Scientist: A lone histidine sits among the acidic side chains of a mostly helical site on our target, a DUF2383 domain-containing protein from Mycoplasmatota. The binder is an antibody Fv, with heavy (HC) and light (LC) chains each numbered sequentially.

The target is: MAENKNALDELNKGCTIGIEAINSLMNKVNNHELKNTLEKLLKIYDKIEDKIHVQYNKYSGEEPHEIGSFEKVMTNYMSNMKTMMDHTDSKIVEVILQGINMGIIEGRKIINNKKIDKAVEKLLKEFIDDQEKIIEDLKKYL

The starting design is: VH: EVQLVESGGGLVQPGGSLRLSCAASEFFIIAFRMSWVRQAPGKGLEWVSVIKVDEKTDYADSVKGRFTISRDNSKNTLYLQMNSLRAEDTGVYYCAREHLGLFLYWGQGTLVTVSS VL: DIQMTQSPSSLSASVGDRVTITCQASQDISRSLNWYQQKPGKAPKLLIFDASKLQTGVPSRFSASGSGTDFTFTISSLQPEDIATYYCHQKYSHTTTFGQGTRLEIK

Predicted structure:
């Protein structure tokens, strides 16, 4: 069904936003432990995207509907980040946490409101769990 | 704008070795998968290898055991170590940034010629 | 490895002509197929991804369709700047492969 591919597309957009956000901020990070934590987050996004690819191939007859909500949120989020004047580690973490929470919220909305297979739901829960764990690691740099 | 610049190509004898470099600018290679794609003279494109964000690697069957992809994130540089070179390895070698199975950014390529 | 077979290997057409290139995969690859354009002396450029989605900045005369094993790429009205070799590319497996290419020339 198209809802499985739509859910996977939305999760891809979440991972893509995360990767681009970290890429744009990484050179401004001063604390080495924080830099290592952001690298860990990059690895999480890449692994989730691999799993999305495997699941996506299972729905070969489906054509996903284009959902514009993440694109609009991504444009505003990335624009605010690019014009950010405060590049302290604390401010960088604040901005990253905002993106992580957006991803958690969108992932939860999909789980609660879309008719998706258990395998796709499990992947969304894994993404959310990974994001929540990273939040705990990031809090101390605020 | 994203730039990728390959270097290290040249003439080498069969059985020889060569190391290609790809310097990246305007992005950090640690954040993305990086690939090598080659093209024999007058022939089509052939994917060669990828290094993933977690440093895991993969190779086309034609180069497994002979080529090694690596990167130095501190230098923002991708490498391809090519050993036991064969005439059929002759071609232009491109580095490319990969995301979601798409190659949006490519270097200009560096020519490798394997002949006696 | 998944084999990608393009047809034709080369073709000549006049400005304004409709051009069609096909690509056949050795197994079902869903919609995990992309199309690249390579102009002489240049690196390839992504035109179409996921079987039918047009990359940003690509003219609307380019289109594509297909799913499973059979895919079609079309230029609706050939322009002089479309002289290039066109490649299909499967991203279904992590060992991705390209078709052998279709060289397009102006008559």
């Amino acid at each position: 069904m198209a809802e499985n591919k739509n859910a996977l597309d939305e999760l891809n957009k979440g991972c893509t936003i995360g990767i681009e956000a970290i890429n744009s901020l990484m050179n401004k990070v001063n604390n080495h432990e924080l830099k290592n934590t952001l690298e860990k987050l990059l690895k999480i996004y890449d692994k989730i995207e691999d799993k999305i690819h495997v699941q996506y191939n299972k729905y070969s007859g489906e054509e996903p509907h284009e959902i514009g909500s993440f694109e609009k949120v991504m444009t505003n989020y990335m624009s605010n980040m690019k014009t950010m004047m405060d590049h302290t580690d604390s401010k960088i973490v604040e901005v990253i946490l905002q993106g992580i929470n957006m991803g958690i919220i969108e992932g939860r909305k999909i789980i609660n409101n879309k008719k998706i297979d258990k395998a796709v739901e499990k992947l969304l829960k894994e993404f959310i769990d990974d994001q929540e764990k990273i939040i705990e690691d990031l809090k101390k740099y605020l | 704008e994203v730039q990728l610049v390959e270097s290290g190509g040249g003439l080498v004898q069969p059985g020889g070795s060569l190391r290609l470099s790809c310097a990246a600018s305007e992005f950090f290679i640690i954040a993305f998968r990086m690939s090598w794609v080659r093209q024999a003279p007058g022939k089509g494109l052939e994917w060669v290898s990828v290094i993933k964000v977690d440093e895991k690697t993969d190779y086309a069957d034609s180069v497994k055991g002979r080529f090694t992809i690596s990167r130095d994130n501190s230098k923002n540089t991708l490498y391809l170590q090519m050993n036991s070179l064969r005439a059929e390895d002759t071609g232009v070698y491109y580095c490319a940034r990969e995301h979601l199975g798409l190659f949006l950014y490519w270097g200009q390529g560096t020519l490798v010629t394997v002949s006696s | 490895d998944i084999q990608m077979t393009q047809s034709p290997s080369s073709l000549s057409a006049s400005v304004g002509d409709r051009v069609t290139i096909t690509c056949q995969a050795s197994q079902d690859i869903s919609r995990s197929l992309n199309w690249y354009q390579q102009k002489p002396g240049k690196a390839p450029k992504l035109l179409i991804f996921d079987a039918s989605k047009l990359q940003t900045g690509v003219p609307s005369r380019f289109s594509a369709s297909g799913s499973g094993t059979d895919f079609t790429f079309t230029i609706s009205s050939l322009q002089p700047e479309d002289i290039a070799t066109y490649y299909c590319h499967q991203k279904y497996s992590h060992t991705t492969t390209f078709g052998q290419g279709t060289r397009l020339e102006i008559k």

Colleague: Every structure and outcome here is computed, and none is measured in an assay.

Scientist: Does arginine in place of HC His99, with serine in place of LC Lys91, leave predicted binding unchanged?

Colleague: No, predicted binding goes up, and both mutations carry forward. In CDR-H3, histidine touches target Thr16 and hydrogen-bonds to Glu49. Arginine hydrogen-bonds to target Asn12 and Thr16 and forms a salt bridge with Glu49. LC position 91 keeps its backbone hydrogen bond to target His53, though LC Tyr92 loses its own. The new charge pair plausibly helps, but neither mutation is tested alone.

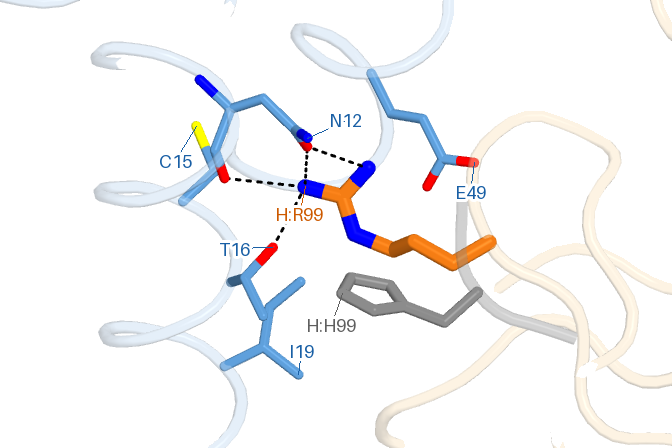
Arginine (orange) in place of HC His99 (gray), with target residues including Asn12, Thr16 and Glu49 in blue. These views use one predicted model apiece and draw its polar contacts as dashes; the text counts only contacts that most of the models share.

Scientist: Is modelled binding tighter or looser with tyrosine in place of HC Arg99 and threonine in place of LC Ser91?

Colleague: Far looser in the prediction, so both are dropped. No reliable pose emerges. Tyrosine cannot reproduce arginine's salt bridge to target Glu49, although threonine may share the blame.

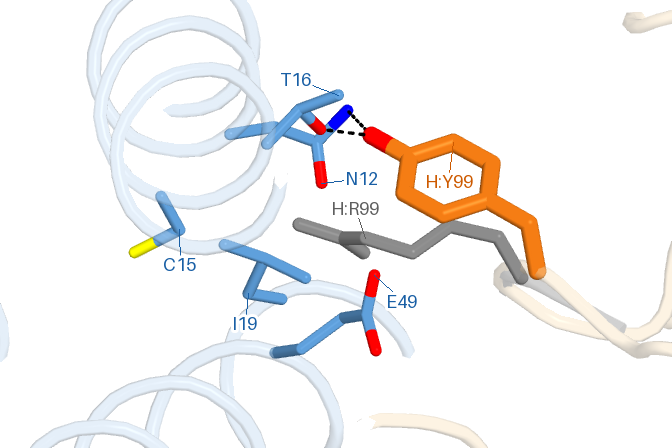
Tyrosine in place of HC Arg99, with target Asn12, Thr16 and Glu49.

Scientist: Does tryptophan in place of LC Asp50 enhance predicted binding?

Colleague: No, it greatly reduces predicted binding, so aspartate stays. This CDR-L2 residue pairs with target Lys5, whereas tryptophan rests against target Tyr56. Aromatic packing apparently cannot make up for that salt bridge and some HC contacts lost with it.

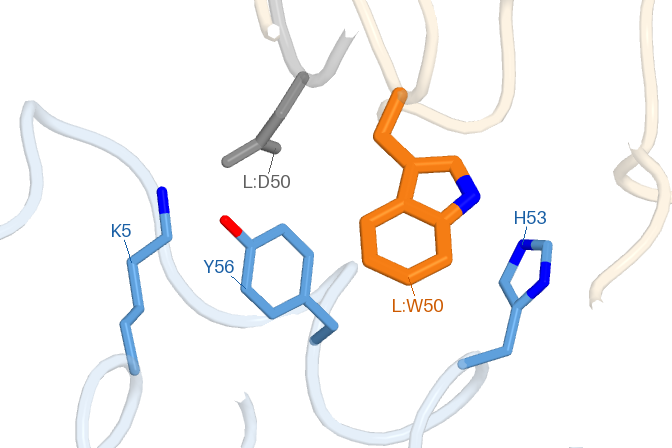
Tryptophan in place of LC Asp50, with target Lys5, His53 and Tyr56.

Scientist: Does asparagine in place of HC Phe27 leave computed affinity intact?

Colleague: No, computed affinity drops sharply, so phenylalanine remains. It only grazes target Asn23, and the candidate's placement is uncertain, so contacts don't explain the loss. Perhaps the ring supports the shape of CDR-H1.

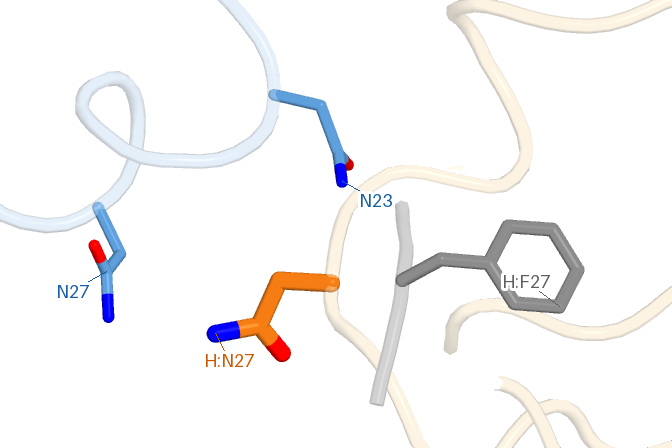
Asparagine in place of HC Phe27, overlaid on the earlier pose, with target Asn23 and Asn27.

Scientist: Is predicted binding unchanged by arginine in place of LC Lys53?

Colleague: No, it is predicted to rise, making this the best design so far. In CDR-L2, either side chain forms a salt bridge with target Asp9 and lies against Pro64. Arginine's broad, flat charged group may fit better, but the contacts themselves reveal no difference.

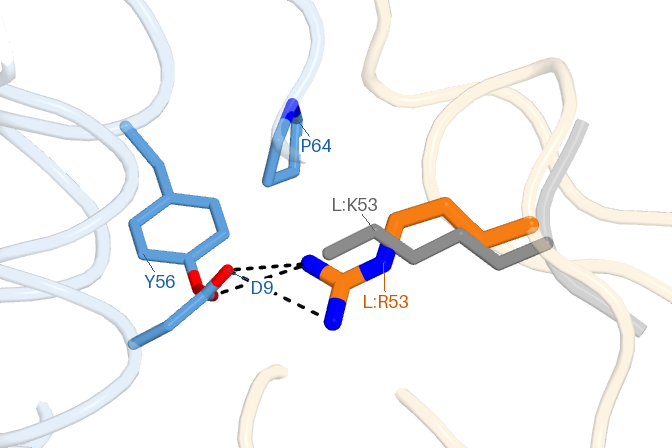
Arginine in place of LC Lys53, with target Asp9, Tyr56 and Pro64.

Scientist: Should we expect tighter or looser binding with lysine in place of HC Phe27 and valine in place of HC Leu100?

Colleague: Much looser is the prediction, and neither is kept. Leucine in CDR-H3 nestles against target Asn12, Glu49, Ile52 and His53. Valine may be too short, but there is no dependable pose to check, and losing HC Phe27 could suffice by itself.

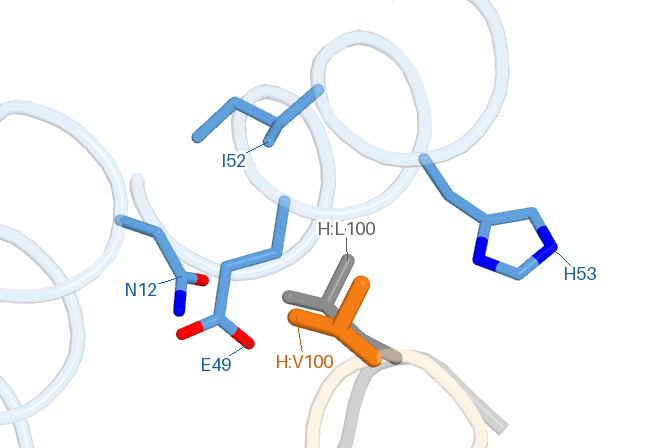
Valine in place of HC Leu100, with target Asn12, Glu49, Ile52 and His53.

Scientist: Does the candidate with lysine in place of HC Arg33 improve modelled binding?

Colleague: No, modelled binding weakens greatly, so arginine stays. From CDR-H1 it forms salt bridges with target Asp46, Glu49 and Asp50 and hydrogen-bonds to the Asp46 backbone. Lysine keeps only the aspartate bridges, and HC Lys52 loses its bridge to target Asp50. This acidic cluster seems to need arginine's spread of hydrogen-bond donors as well as its charge.

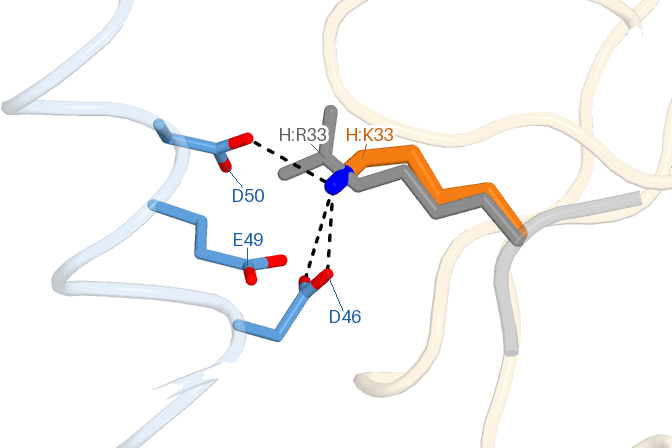
Lysine in place of HC Arg33, with target Asp46, Glu49 and Asp50.

Scientist: Take proline in place of HC Ile30, tyrosine in place of LC Ser52 and tryptophan in place of LC Tyr92. Is predicted affinity intact?

Colleague: No, predicted affinity falls steeply, and all are discarded. Proline gives up isoleucine's contact with target Glu39. Serine's hydrogen bond to target Glu63 becomes a glancing touch from tyrosine. Tryptophan preserves the contacts with target Asn57 and adds a backbone hydrogen bond to His53. The first two mutations look more suspect, though the effects cannot be separated.

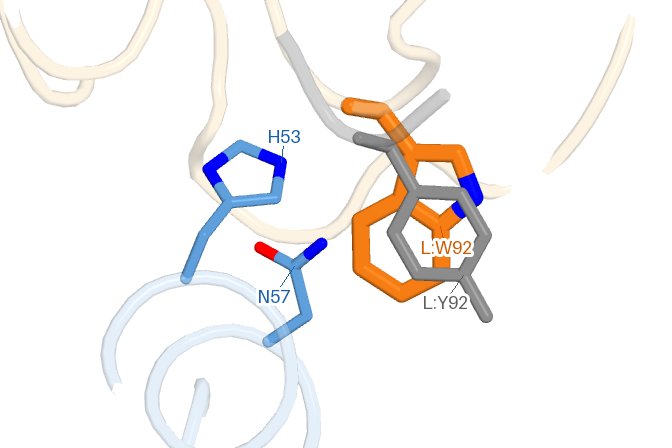
Tryptophan in place of LC Tyr92, with target His53 and Asn57.

Scientist: Does computed binding stay the same with tyrosine in place of HC Arg97, aspartate in place of HC Gly101 and lysine in place of LC Tyr92?

Colleague: No, computed binding goes far down, so none carries forward. Tyrosine loses arginine's faint contact with target Glu20. Lysine still touches target Asn57, but without the backbone hydrogen bond. Where glycine skims target Glu49, aspartate hydrogen-bonds to His53, so a candidate can gain a bond and still fare worse. Which mutation does the harm is unclear.

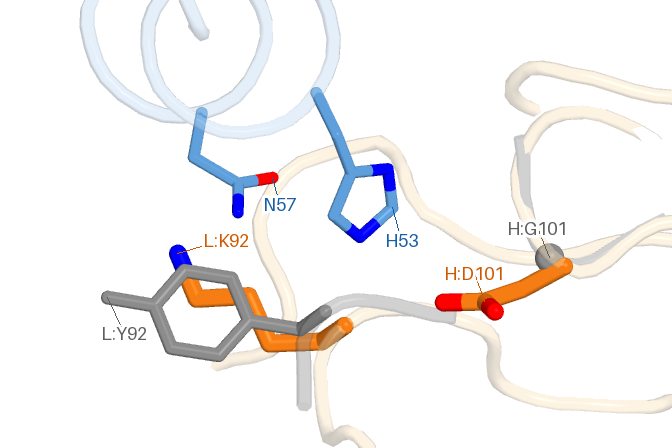
Lysine in place of LC Tyr92 and aspartate in place of HC Gly101, with target His53 and Asn57.

Scientist: Tighter or looser in the model with glutamate in place of HC Ile30?

Colleague: Predicted binding is looser, so isoleucine remains. It leans against target Glu39, whereas glutamate brings a negative charge close to that acid. Repulsion is the likely cost.

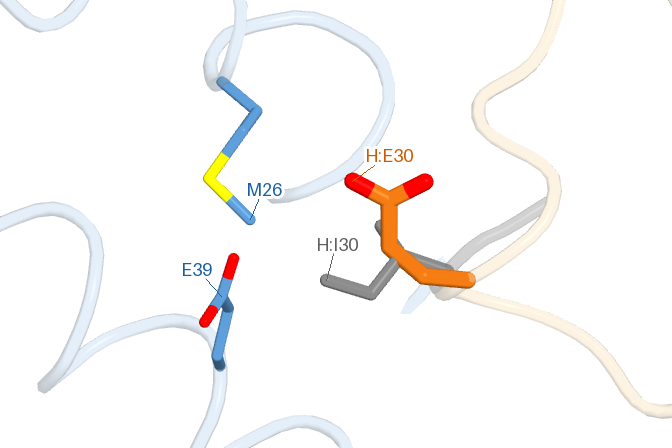
Glutamate in place of HC Ile30, with target Met26 and Glu39.

Scientist: Do valine in place of HC Phe28 and phenylalanine in place of HC Arg33 enhance expected binding?

Colleague: No, expected binding is much reduced, and both are set aside. The pose is unresolved. Valine removes a ring lying across target Asn23 and Asn27, while phenylalanine offers the acidic cluster no charge. Either could matter.

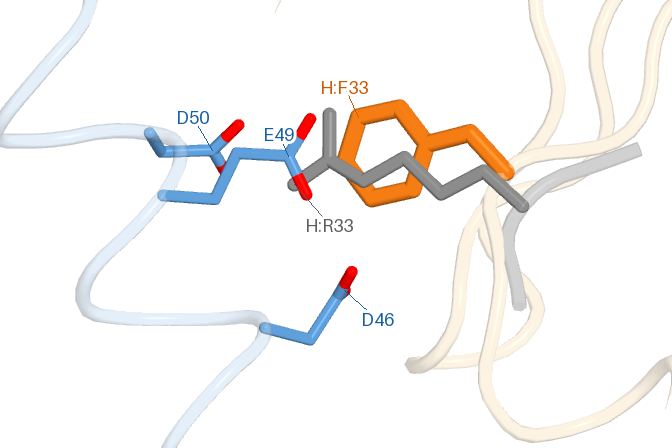
Phenylalanine in place of HC Arg33, overlaid on the earlier pose, with target Asp46, Glu49 and Asp50.

Scientist: Is modelled affinity preserved with isoleucine in place of HC Phe32 and lysine in place of HC Leu100?

Colleague: No, modelled affinity drops heavily, so neither stays. Phenylalanine covers target Ile19 and Asn23, and leucine's neighbours include target Ile52. Both mutations could disturb nonpolar packing, but without a trustworthy pose that remains inference.

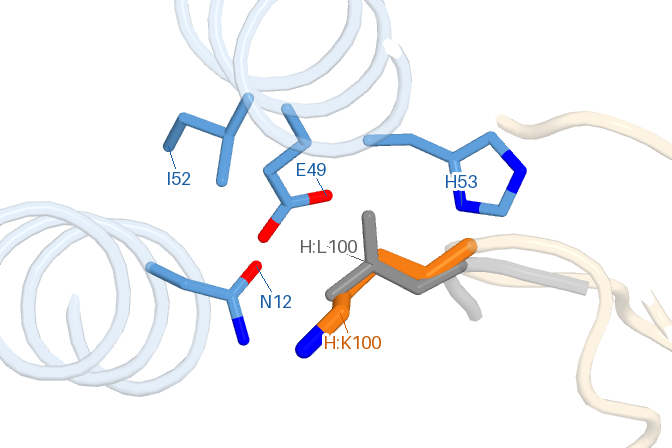
Lysine in place of HC Leu100, with target Asn12, Glu49, Ile52 and His53.

Scientist: Does leucine in place of HC Phe32 leave predicted binding unchanged?

Colleague: No, predicted binding goes down sharply, and the mutation is dropped. The binder cannot be placed with confidence. Since leucine is also hydrophobic, the surface at target Ile19 and Asn23 probably favors a larger, flat ring.

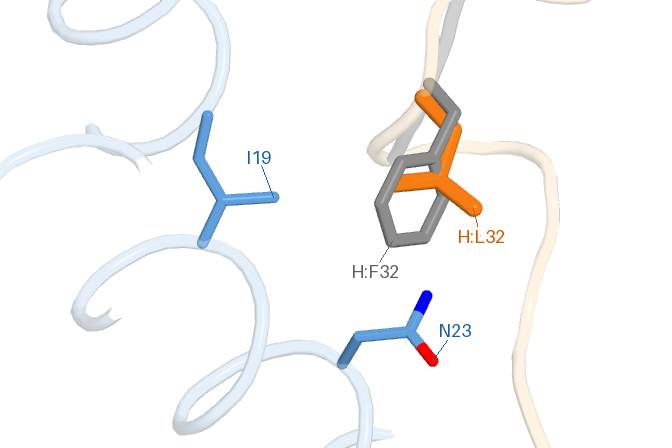
Leucine in place of HC Phe32, with target Ile19 and Asn23.

Scientist: Is computed binding tighter or looser with tyrosine in place of HC Phe32, leucine in place of HC Gly101 and tyrosine in place of LC His94?

Colleague: Tighter, by prediction, and all three are kept. HC Tyr32 retains the ring's contacts with target Ile19 and Asn23. HC Leu101 presses against target His53, where glycine only brushes Glu49. In CDR-L3, histidine has no stable target partner, but LC Tyr94 meets target His53 and hydrogen-bonds to it and Asp50.

Meanwhile, HC Arg99 loses its hydrogen bond to target Thr16, and HC Glu98 comes near the like-charged target Glu49. Enclosing target His53 may outweigh those costs, though no single mutation can take the credit.

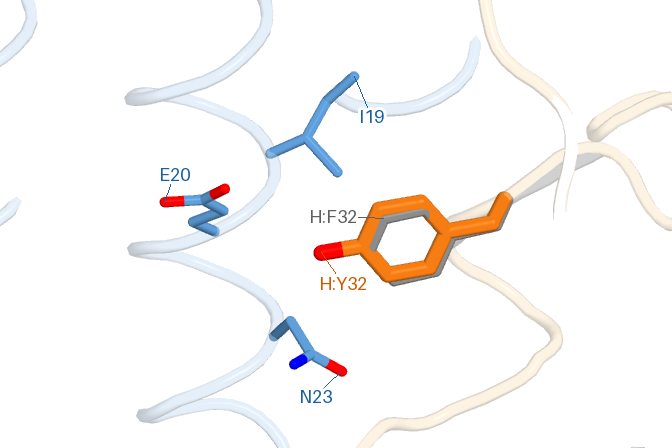
Tyrosine in place of HC Phe32, with target Ile19, Glu20 and Asn23.

Scientist: Which design is best overall?

Colleague: That candidate, which carries HC Tyr32, Arg99 and Leu101 with LC Arg53, Ser91 and Tyr94. It is predicted to bind far better than the start, with a confidently modelled interface.

Its sequence is: VH: EVQLVESGGGLVQPGGSLRLSCAASEFFIIAYRMSWVRQAPGKGLEWVSVIKVDEKTDYADSVKGRFTISRDNSKNTLYLQMNSLRAEDTGVYYCARERLLLFLYWGQGTLVTVSS VL: DIQMTQSPSSLSASVGDRVTITCQASQDISRSLNWYQQKPGKAPKLLIFDASRLQTGVPSRFSASGSGTDFTFTISSLQPEDIATYYCHQSYSYTTTFGQGTRLEIK

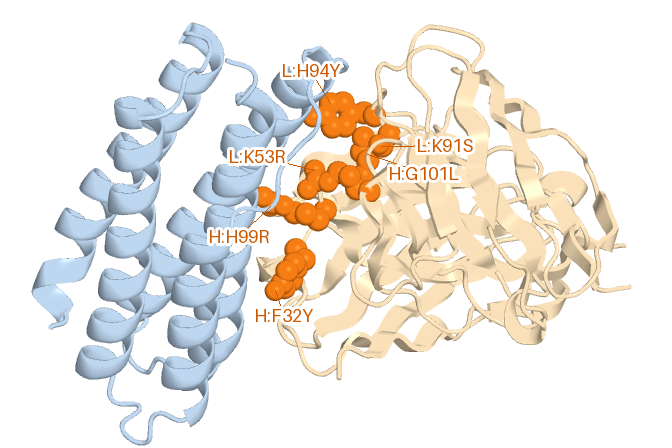
The final complex, with the target pale blue, the binder pale orange and side chains that differ from the start as orange spheres.

Scientist: So what does this target want from a binder?

Colleague: The predictions favor arginines facing its acids: HC Arg33 at target Asp46, Glu49 and Asp50, HC Arg99 at target Glu49, and LC Arg53 at target Asp9. The charges reverse where LC Asp50 meets target Lys5.

They also favor an aromatic ring at HC position 32 and keeping HC Phe27 despite its slight contact. Around target His53, the preferred set is HC Leu100 and Leu101 for packing, LC Tyr94 for packing and hydrogen bonds, and backbone bonds from LC Ser91 and Tyr92, although that evidence comes from combined mutations.

They argue against an acid beside target Glu39, tryptophan in place of LC Asp50, removing the CDR-H1 rings, and treating lysine as interchangeable with arginine.